Reshaping an antibody against a DUF1905 domain protein

A phenylalanine on one strand of the target, a DUF1905 domain-containing protein, lay against four light-chain side chains of the starting antibody Fv. The heavy chain covered a neighbouring methionine and nearby strand residues. All structures and binding effects here were model predictions, and experiments might show something different.

Target: MENKEAEIKRNVFEFQAVIEAVPDKGGAYVRYPGDIRKELGKGRVKVEVTFDGEPYLGSIVNMGVKNEDGSVCYIIGIRKDIRSKIGKQPGDMVFVKVKEFIK

Starting antibody: VH: QVQLVQSGGGVVQPRRSLRLSCAASGFTFSKNFMHWVRQAPGKGLEWVAVITDDGKYKYYADSVKGRFTVSRDNSKNTLYLQMNSLRAEDTSVYYCARFDVVYDIDTGSIRSSHTWGQGTLVTVSS VL: QPVLTQPPSASGSPGQRVTISCSGSSSNIGSFSVNWYQQLPGTAPKLLIYSNNNRPSGVPDRFSGSKSGTSASLAISGLQSEDEAVYYCAATDYSGGSIIVFGGGTKLTVL

Folding the sequences together gives this model.
Amino acid sequence: MENKEAEIKRNVFEFQAVIEAVPDKGGAYVRYPGDIRKELGKGRVKVEVTFDGEPYLGSIVNMGVKNEDGSVCYIIGIRKDIRSKIGKQPGDMVFVKVKEFIK
Amino acid sequence: QVQLVQSGGGVVQPRRSLRLSCAASGFTFSKNFMHWVRQAPGKGLEWVAVITDDGKYKYYADSVKGRFTVSRDNSKNTLYLQMNSLRAEDTSVYYCARFDVVYDIDTGSIRSSHTWGQGTLVTVSS
Amino acid sequence: QPVLTQPPSASGSPGQRVTISCSGSSSNIGSFSVNWYQQLPGTAPKLLIYSNNNRPSGVPDRFSGSKSGTSASLAISGLQSEDEAVYYCAATDYSGGSIIVFGGGTKLTVL
């Protein structure tokens, strides 16, 4: 078994993001700054994250959002119950920590 | 060679305005959130503002909200801070900064891309 | 008032080890990585430690960082005269009006 601290460091990622509304549906998401296709060879991956320190089990996915250069912008959905717990809504900045990619 | 080169400081009277500029090079400016941080003479660092990579969202410290506006021009790789209704307590060295952490898939490690400008002094006095 | 608490000063003789503490809360250090900056007189801050305990290229290995709970520590071993500077801790904060919070700075004197 590899050193747990070394494994965690390889997979940890922290970033600032804005909560964005999904038009017409009441859902919300944040943009993921990485490219999981290049990083992991996948178009979808499960993740353990925190939003403002609040634990969340979600997925990094392609849902049709594009970067300014036309490339795929992967996202992480953020459920309403989590938004309520951290007291934030679309248009607010949230701090995301990717603790672990789940295989 | 990542650089942030600042300009636009000076001495100004209270209630007047000043605009600071921060020219970026050596990285993809349009993919980075950009920050302003200030430091009053002999004092510590105080976060002032952040603007998102596309410029759509802007956030401010309570001490400057309503008076300062952060903006950017991605076609010119330039960040701005418009400071209106200046007060004596706004006297500070103003730094533009990038605070990024990048995941490196090849090594599996996280690396930092923190960059500070050289600082621009703004003095607000009668 | 700084959100993160640091001692205002620290001192040591050449060759000694000094530590600088940084105390925060669950909304900053308790949740997110701590960075340390070194500020030499008349210059911009320089990243010294990122992600709690990592050194950027060019920072000597006598600088080290650690974090436990809501507190962090910077250690400088083999103290040298060029280490005389002000040291700041910093972290993201999700509860206040400031996106990034800093310690008040610790002025390190080399005796």
């Amino acid at each position: 078994m590899e050193n747990k601290e070394a494994e965690i460091k390889r997979n940890v990622f922290e970033f600032q993001a804005v909560i964005e509304a999904v038009p017409d549906k009441g859902g919300a998401y944040v943009r993921y700054p990485g490219d999981i296709r290049k990083e992991l060879g996948k178009g979808r991956v499960k993740v353990e994250v925190t939003f403002d320190g609040e634990p969340y089990l979600g997925s990094i996915v392609n849902m049709g959002v594009k970067n300014e250069d036309g490339s795929v912008c992967y996202i992480i959905g953020i459920r309403k119950d989590i938004r309520s717990k951290i007291g934030k809504q679309p248009g607010d900045m949230v701090f995301v920590k990717v603790k672990e990619f789940i295989k | 060679q990542v650089q942030l080169v600042q300009s636009g400081g000076g001495v100004v009277q209270p209630r007047r305005s000043l605009r600071l500029s921060c020219a970026a090079s050596g990285f993809t400016f349009s993919k980075n959130f950009m920050h302003w941080v200030r430091q009053a003479p002999g004092k510590g660092l105080e976060w002032v503002a952040v603007i998102t990579d596309d410029g759509k969202y802007k956030y401010y410290a309570d001490s400057v909200k309503g008076r300062f506006t952060v903006s950017r021009d991605n076609s010119k790789n330039t960040l701005y801070l418009q400071m209106n209704s200046l007060r004596a307590e706004d006297t500070s060295v103003y730094y533009c900064a990038r605070f990024d952490v990048v995941y490196d898939i090849d090594t599996g490690s996280i690396r930092s891309s923190h960059t500070w400008g050289q600082g621009t002094l703004v003095t607000v006095s009668s | 008032q700084p959100v993160l608490t640091q001692p205002p000063s620290a001192s040591g003789s050449p060759g000694q080890r000094v530590t600088i503490s940084c105390s925060g809360s669950s909304s900053n250090i308790g949740s997110f990585s701590v960075n340390w900056y070194q500020q030499l007189p008349g210059t911009a801050p320089k990243l010294l430690i990122y992600s709690n305990n990592n050194r950027p290229s060019g920072v000597p290995d006598r600088f080290s960082g650690s974090k436990s709970g809501t507190s962090a520590s910077l250690a400088i071993s083999g103290l040298q005269s060029e280490d005389e500077a002000v040291y700041y801790c910093a972290a993201t904060d999700y509860s206040g009006g400031s996106i990034i919070v800093f310690g008040g700075g610790t002025k390190l004197t080399v005796l």

Numbering runs sequentially along each chain, and residues without a heavy-chain or light-chain label belong to the target. Each mutant was built from, and compared with, the best design so far, called the reference.

In the heavy-chain F33Q mutant, the antibody's predicted hold on the target was far weaker. The phenylalanine had rested against Gln16 and Met93. Glutamine probably could not replace that broad ring surface, though the mutant gave no reliable structure to check.

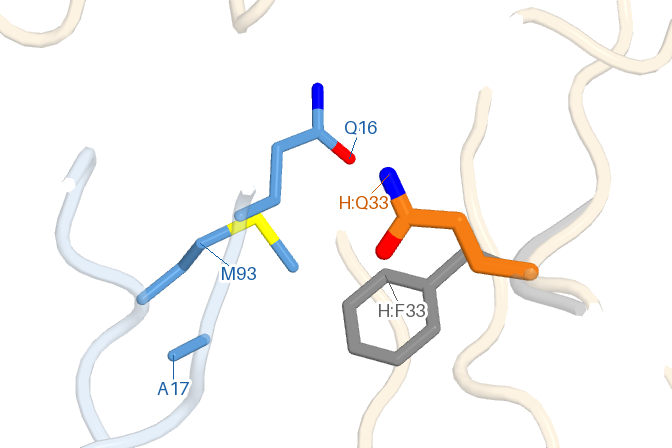
Heavy-chain F33Q overlaid on the reference pose near Gln16, Ala17 and Met93, with the old side chain gray, the new one orange and target residues blue. The close-ups each come from a single predicted structure, whose polar contacts are dashed; a bond that most other predictions lack is treated as absent in the text.

Incorporating heavy-chain Y57R was predicted to reduce affinity sharply. The tyrosine had covered Val18 and Gly91, an uncharged patch that plausibly suited a ring better than a flexible, charged side chain. The mutant could not be placed with confidence.

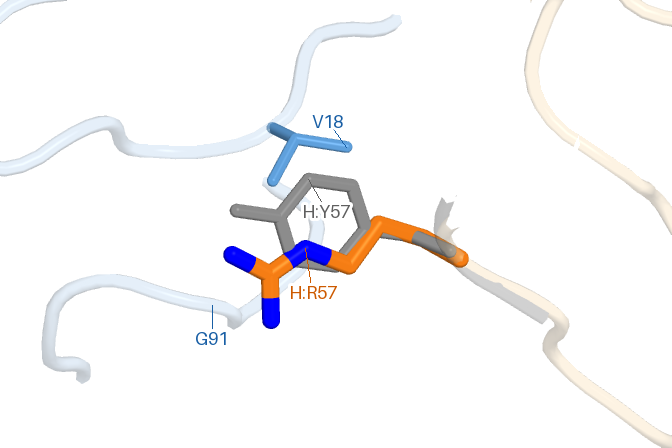
Heavy-chain Y57R beside Val18 and Gly91.

The mutant combining heavy-chain Y59N, Y103V and I105T was modelled as a much weaker binder. Heavy-chain Tyr59 had hydrogen-bonded to the Gly91 backbone and leaned on Asp92 and Met93, while the other two residues made little contact. That made Y59N the natural suspect, but it was not tested alone, and no dependable pose emerged.

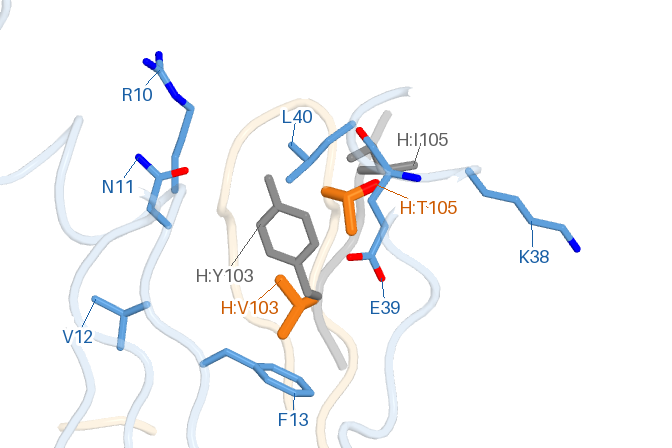
Heavy-chain Y103V and I105T overlaid on the reference pose near Arg10 to Phe13 and Lys38 to Leu40.

Heavy-chain F33W and Y57N with light-chain Y94I greatly destabilized the predicted complex. The original rings had touched Gln16 and Met93, Val18 and Gly91, and Asp52 and Phe95, respectively. With all three changed and the new arrangement uncertain, none could be singled out.

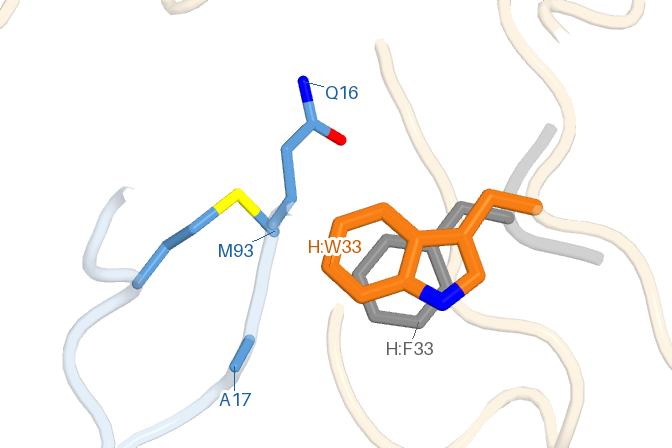
Heavy-chain F33W overlaid on the reference pose near Gln16, Ala17 and Met93.

With heavy-chain K31S, the computed hold was about the same. The lysine's salt bridge to Asp69 disappeared, and serine only grazed Pro33. New hydrogen bonds elsewhere, to Glu68, Glu14 and Gln16, may have compensated. The starting design remained the reference.

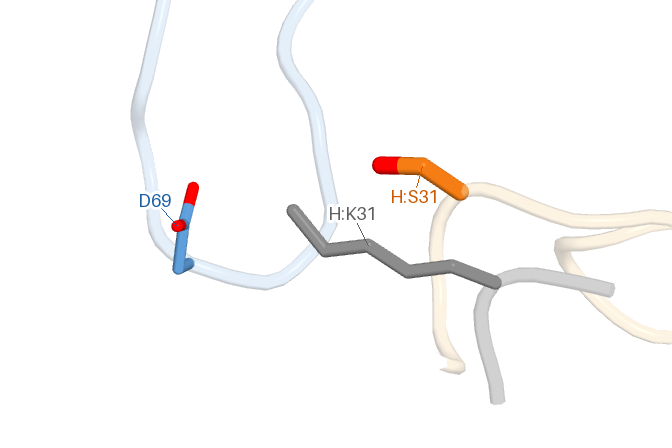
Heavy-chain K31S beside Asp69.

Incorporating heavy-chain K31R was predicted to boost affinity, and this mutant became the reference. Arginine lay against Asn67 in a target loop, replacing the salt bridge to Asp69, while heavy-chain Tyr57 lost contact with Gly91. These contacts did not readily explain the gain.

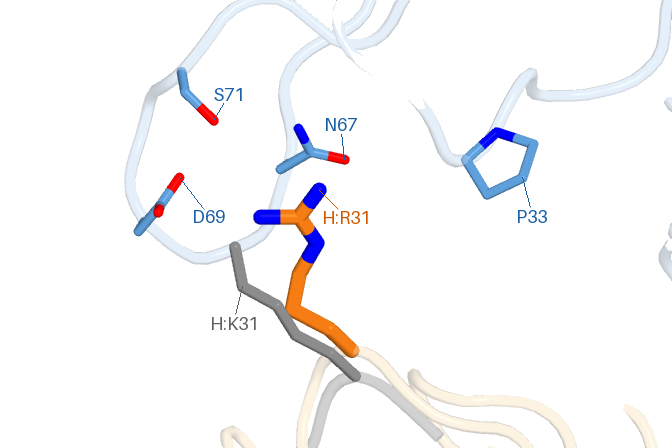
Heavy-chain K31R among Pro33, Asn67, Asp69 and Ser71.

The heavy-chain R31Y mutant was a far weaker predicted binder. Tyrosine merely brushed Asn67, Asp69 and Ser71, and the antibody shifted. Despite some new contacts, heavy-chain His35 lost a hydrogen bond to Gln16, and heavy-chain Asp54 lost a salt bridge to the target's own Arg31. Since serine had been tolerated here, the rigid ring seemed a likelier problem than the missing charge.

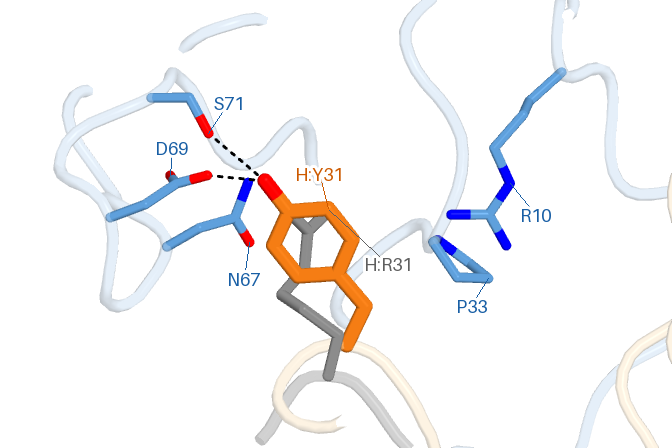
Heavy-chain R31Y with Arg10, Pro33, Asn67, Asp69 and Ser71.

Light-chain I99P stabilized the modelled complex and was carried forward. Proline touched Phe95, as isoleucine had. Heavy-chain Tyr57 regained Gly91, while a few contacts elsewhere fell away. Proline restricts the backbone, so it may have steadied the third light-chain binding loop, but the contacts alone offered no clear reason.

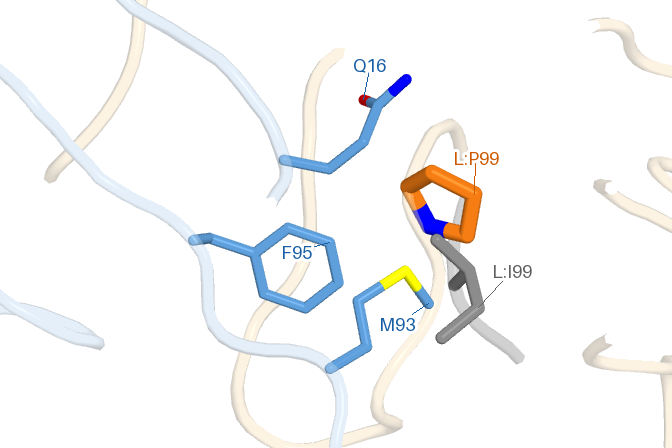
Light-chain I99P near Gln16, Met93 and Phe95.

In the light-chain T92V mutant, the predicted hold was essentially unchanged, and the substitution was not kept. Valine has threonine's branched shape with a methyl in place of the hydroxyl. Both met Phe95, suggesting that shape mattered more than polarity here.

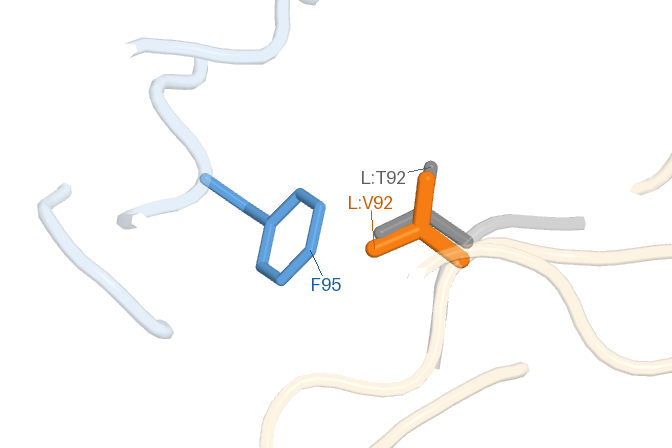
Light-chain T92V beside Phe95.

Incorporating heavy-chain R31K and Y59L with light-chain Y94L was expected to reduce affinity greatly. Lysine restored the Asp69 salt bridge, and the light-chain leucine kept Asp52 while trading Gly53 for Phe95. The heavy-chain leucine retained Met93 but lost Val18 and, lacking a hydroxyl, the hydrogen bond to Gly91. The whole pose also moved, so the cost could have had several sources.

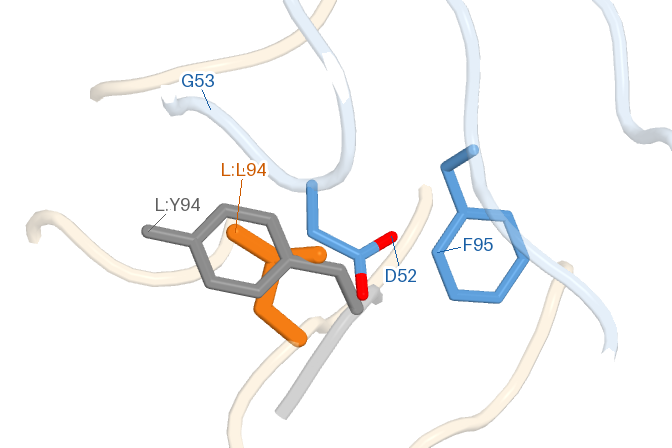
Light-chain Y94L with Asp52, Gly53 and Phe95.

The mutant carrying heavy-chain S30G and F33N with light-chain Y94L was computed to be a much weaker binder. The serine had only skimmed Glu68, whereas the phenylalanine had covered Gln16 and the tyrosine Asp52 and Gly53. Losing both rings was a plausible cause, although no trustworthy pose was available to confirm it.

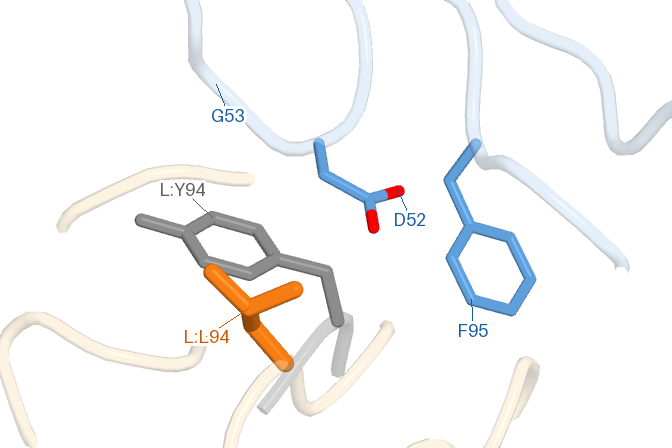
Light-chain Y94L overlaid on the reference pose near Asp52, Gly53 and Phe95.

Heavy-chain V101L with light-chain T92V and G97W destabilized the predicted complex. Leucine reached Phe13 where valine had made no lasting contact, light-chain position 92 stayed on Phe95, and tryptophan met Lys88 where glycine had grazed Phe95. The added contacts did not explain the loss. Because T92V alone had been neutral, suspicion fell on the two bulkier replacements.

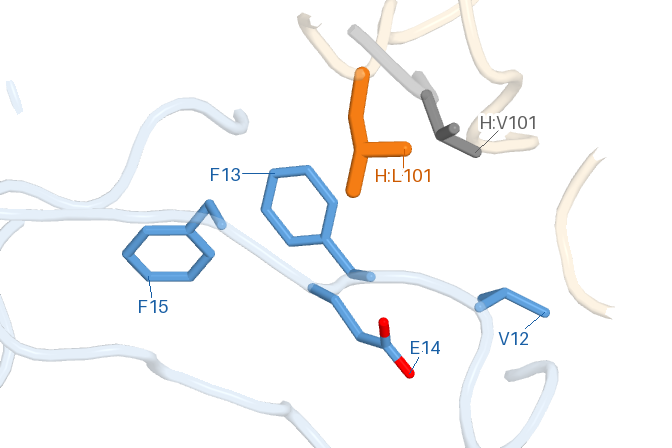
Heavy-chain V101L beside Val12, Phe13, Glu14 and Phe15.

With heavy-chain F33W, D100H and D106S, the predicted hold was stronger, and all three entered the reference. Tryptophan extended the old Gln16 contact to Ala17 and Val18. Histidine, like the aspartate before it, had no consistent partner. Serine engaged the target where its predecessor had not, touching Leu40 and hydrogen-bonding to the Glu39 backbone and, through its own backbone, to Arg10.

The pose shifted too, bringing heavy-chain Val101 onto Phe13 and giving heavy-chain Tyr103 a hydrogen bond to the Asn11 backbone. Removing negative charge may have let the third heavy-chain loop approach the acidic Glu39. No single substitution could take the credit, and F33W had earlier appeared in a combination that fared badly.

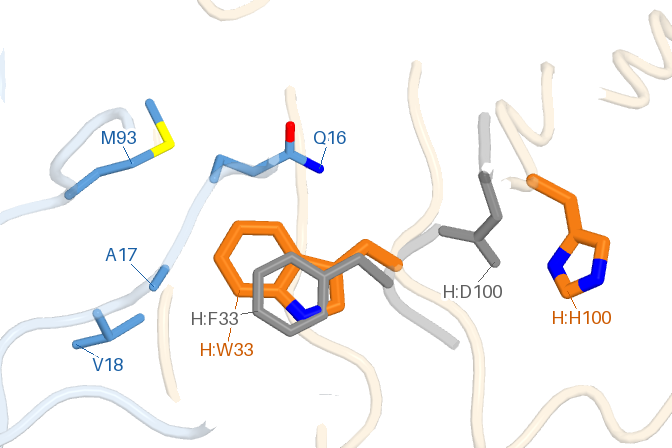
Heavy-chain F33W and D100H with Gln16, Ala17, Val18 and Met93.

Incorporating heavy-chain D104F was predicted to leave affinity about the same, so the reference stood. Aspartate had sat close to the like-charged Glu39, and phenylalanine lay against that residue instead. Relieving the repulsion brought no evident gain, perhaps because it had been mild.

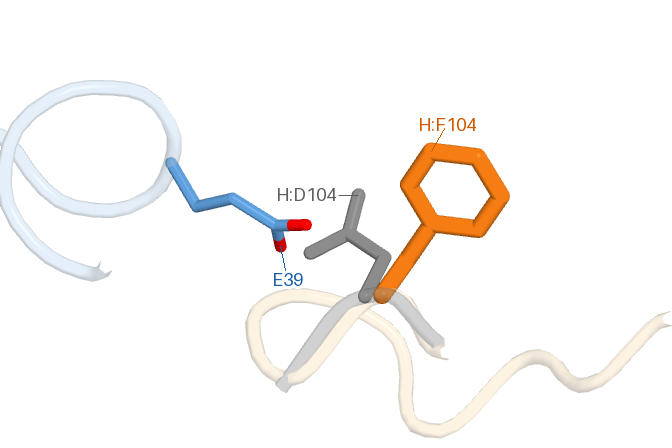
Heavy-chain D104F beside Glu39.

The mutant joining heavy-chain Y59R with light-chain Y94F and P99V was the weaker predicted binder. Arginine kept Met93 but gave up Val18, Asp92 and the Gly91 hydrogen bond. Phenylalanine held Phe95 but lost Asp52 and Gly53, and valine stayed on Phe95 while exchanging Met93 for Gln16. The missing tyrosine contacts or a looser loop could each have contributed.

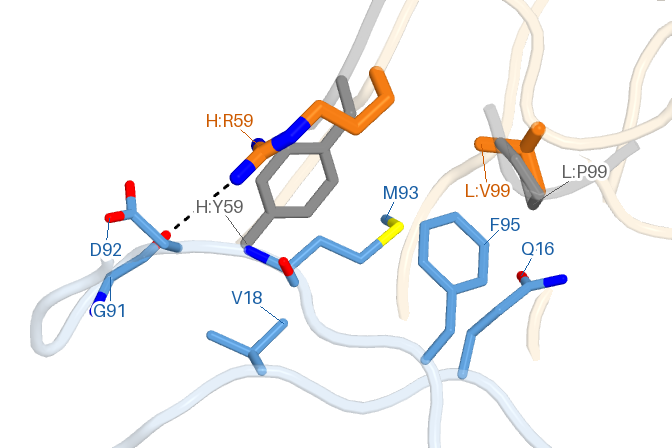
Heavy-chain Y59R and light-chain P99V with Gln16, Val18, Gly91, Asp92, Met93 and Phe95.

The best design overall carried heavy-chain K31R, F33W, D100H and D106S with light-chain I99P. It was predicted to bind far better than the start, with a confidently modelled interface.

Final antibody: VH: QVQLVQSGGGVVQPRRSLRLSCAASGFTFSRNWMHWVRQAPGKGLEWVAVITDDGKYKYYADSVKGRFTVSRDNSKNTLYLQMNSLRAEDTSVYYCARFHVVYDISTGSIRSSHTWGQGTLVTVSS VL: QPVLTQPPSASGSPGQRVTISCSGSSSNIGSFSVNWYQQLPGTAPKLLIYSNNNRPSGVPDRFSGSKSGTSASLAISGLQSEDEAVYYCAATDYSGGSPIVFGGGTKLTVL

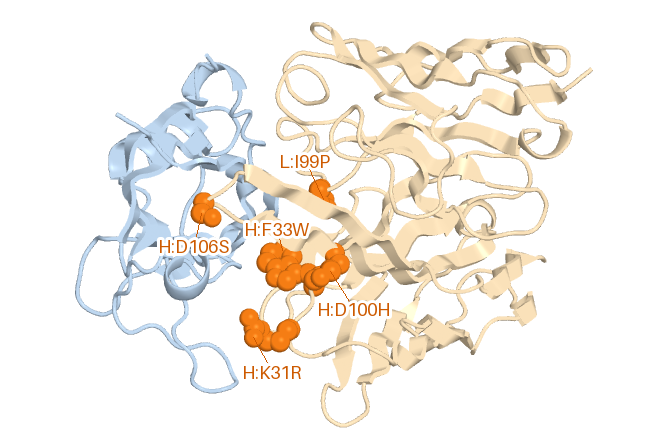
The final complex, with the target pale blue, the antibody pale orange and side chains that differ from the start as orange spheres.

The predictions favored aromatic cover over the target's strands: heavy-chain Trp33 across Gln16 to Val18, heavy-chain Tyr57 on Val18 and Gly91, and heavy-chain Tyr59 on Met93 with a hydrogen bond to the Gly91 backbone. Around Phe95, they favored the rings of light-chain Phe32 and Tyr94, proline at light-chain position 99, and a small branched residue at light-chain position 92. Light-chain Ser33 supplied hydrogen bonds to Glu14.

At the edges, they preferred arginine at heavy-chain position 31, which finally paired with Asp69, and a less acidic third heavy-chain loop running along Arg10, Asn11, Phe13, Glu39 and Leu40, though that preference and the tryptophan came from one combined mutant. The changes to avoid were flexible polar replacements for the rings at heavy-chain positions 33 and 57, and tyrosine at heavy-chain position 31. On evidence from combinations only, the predictions also disfavored replacing heavy-chain Tyr59 or light-chain Tyr94, and adding bulk at heavy-chain position 101 and light-chain position 97.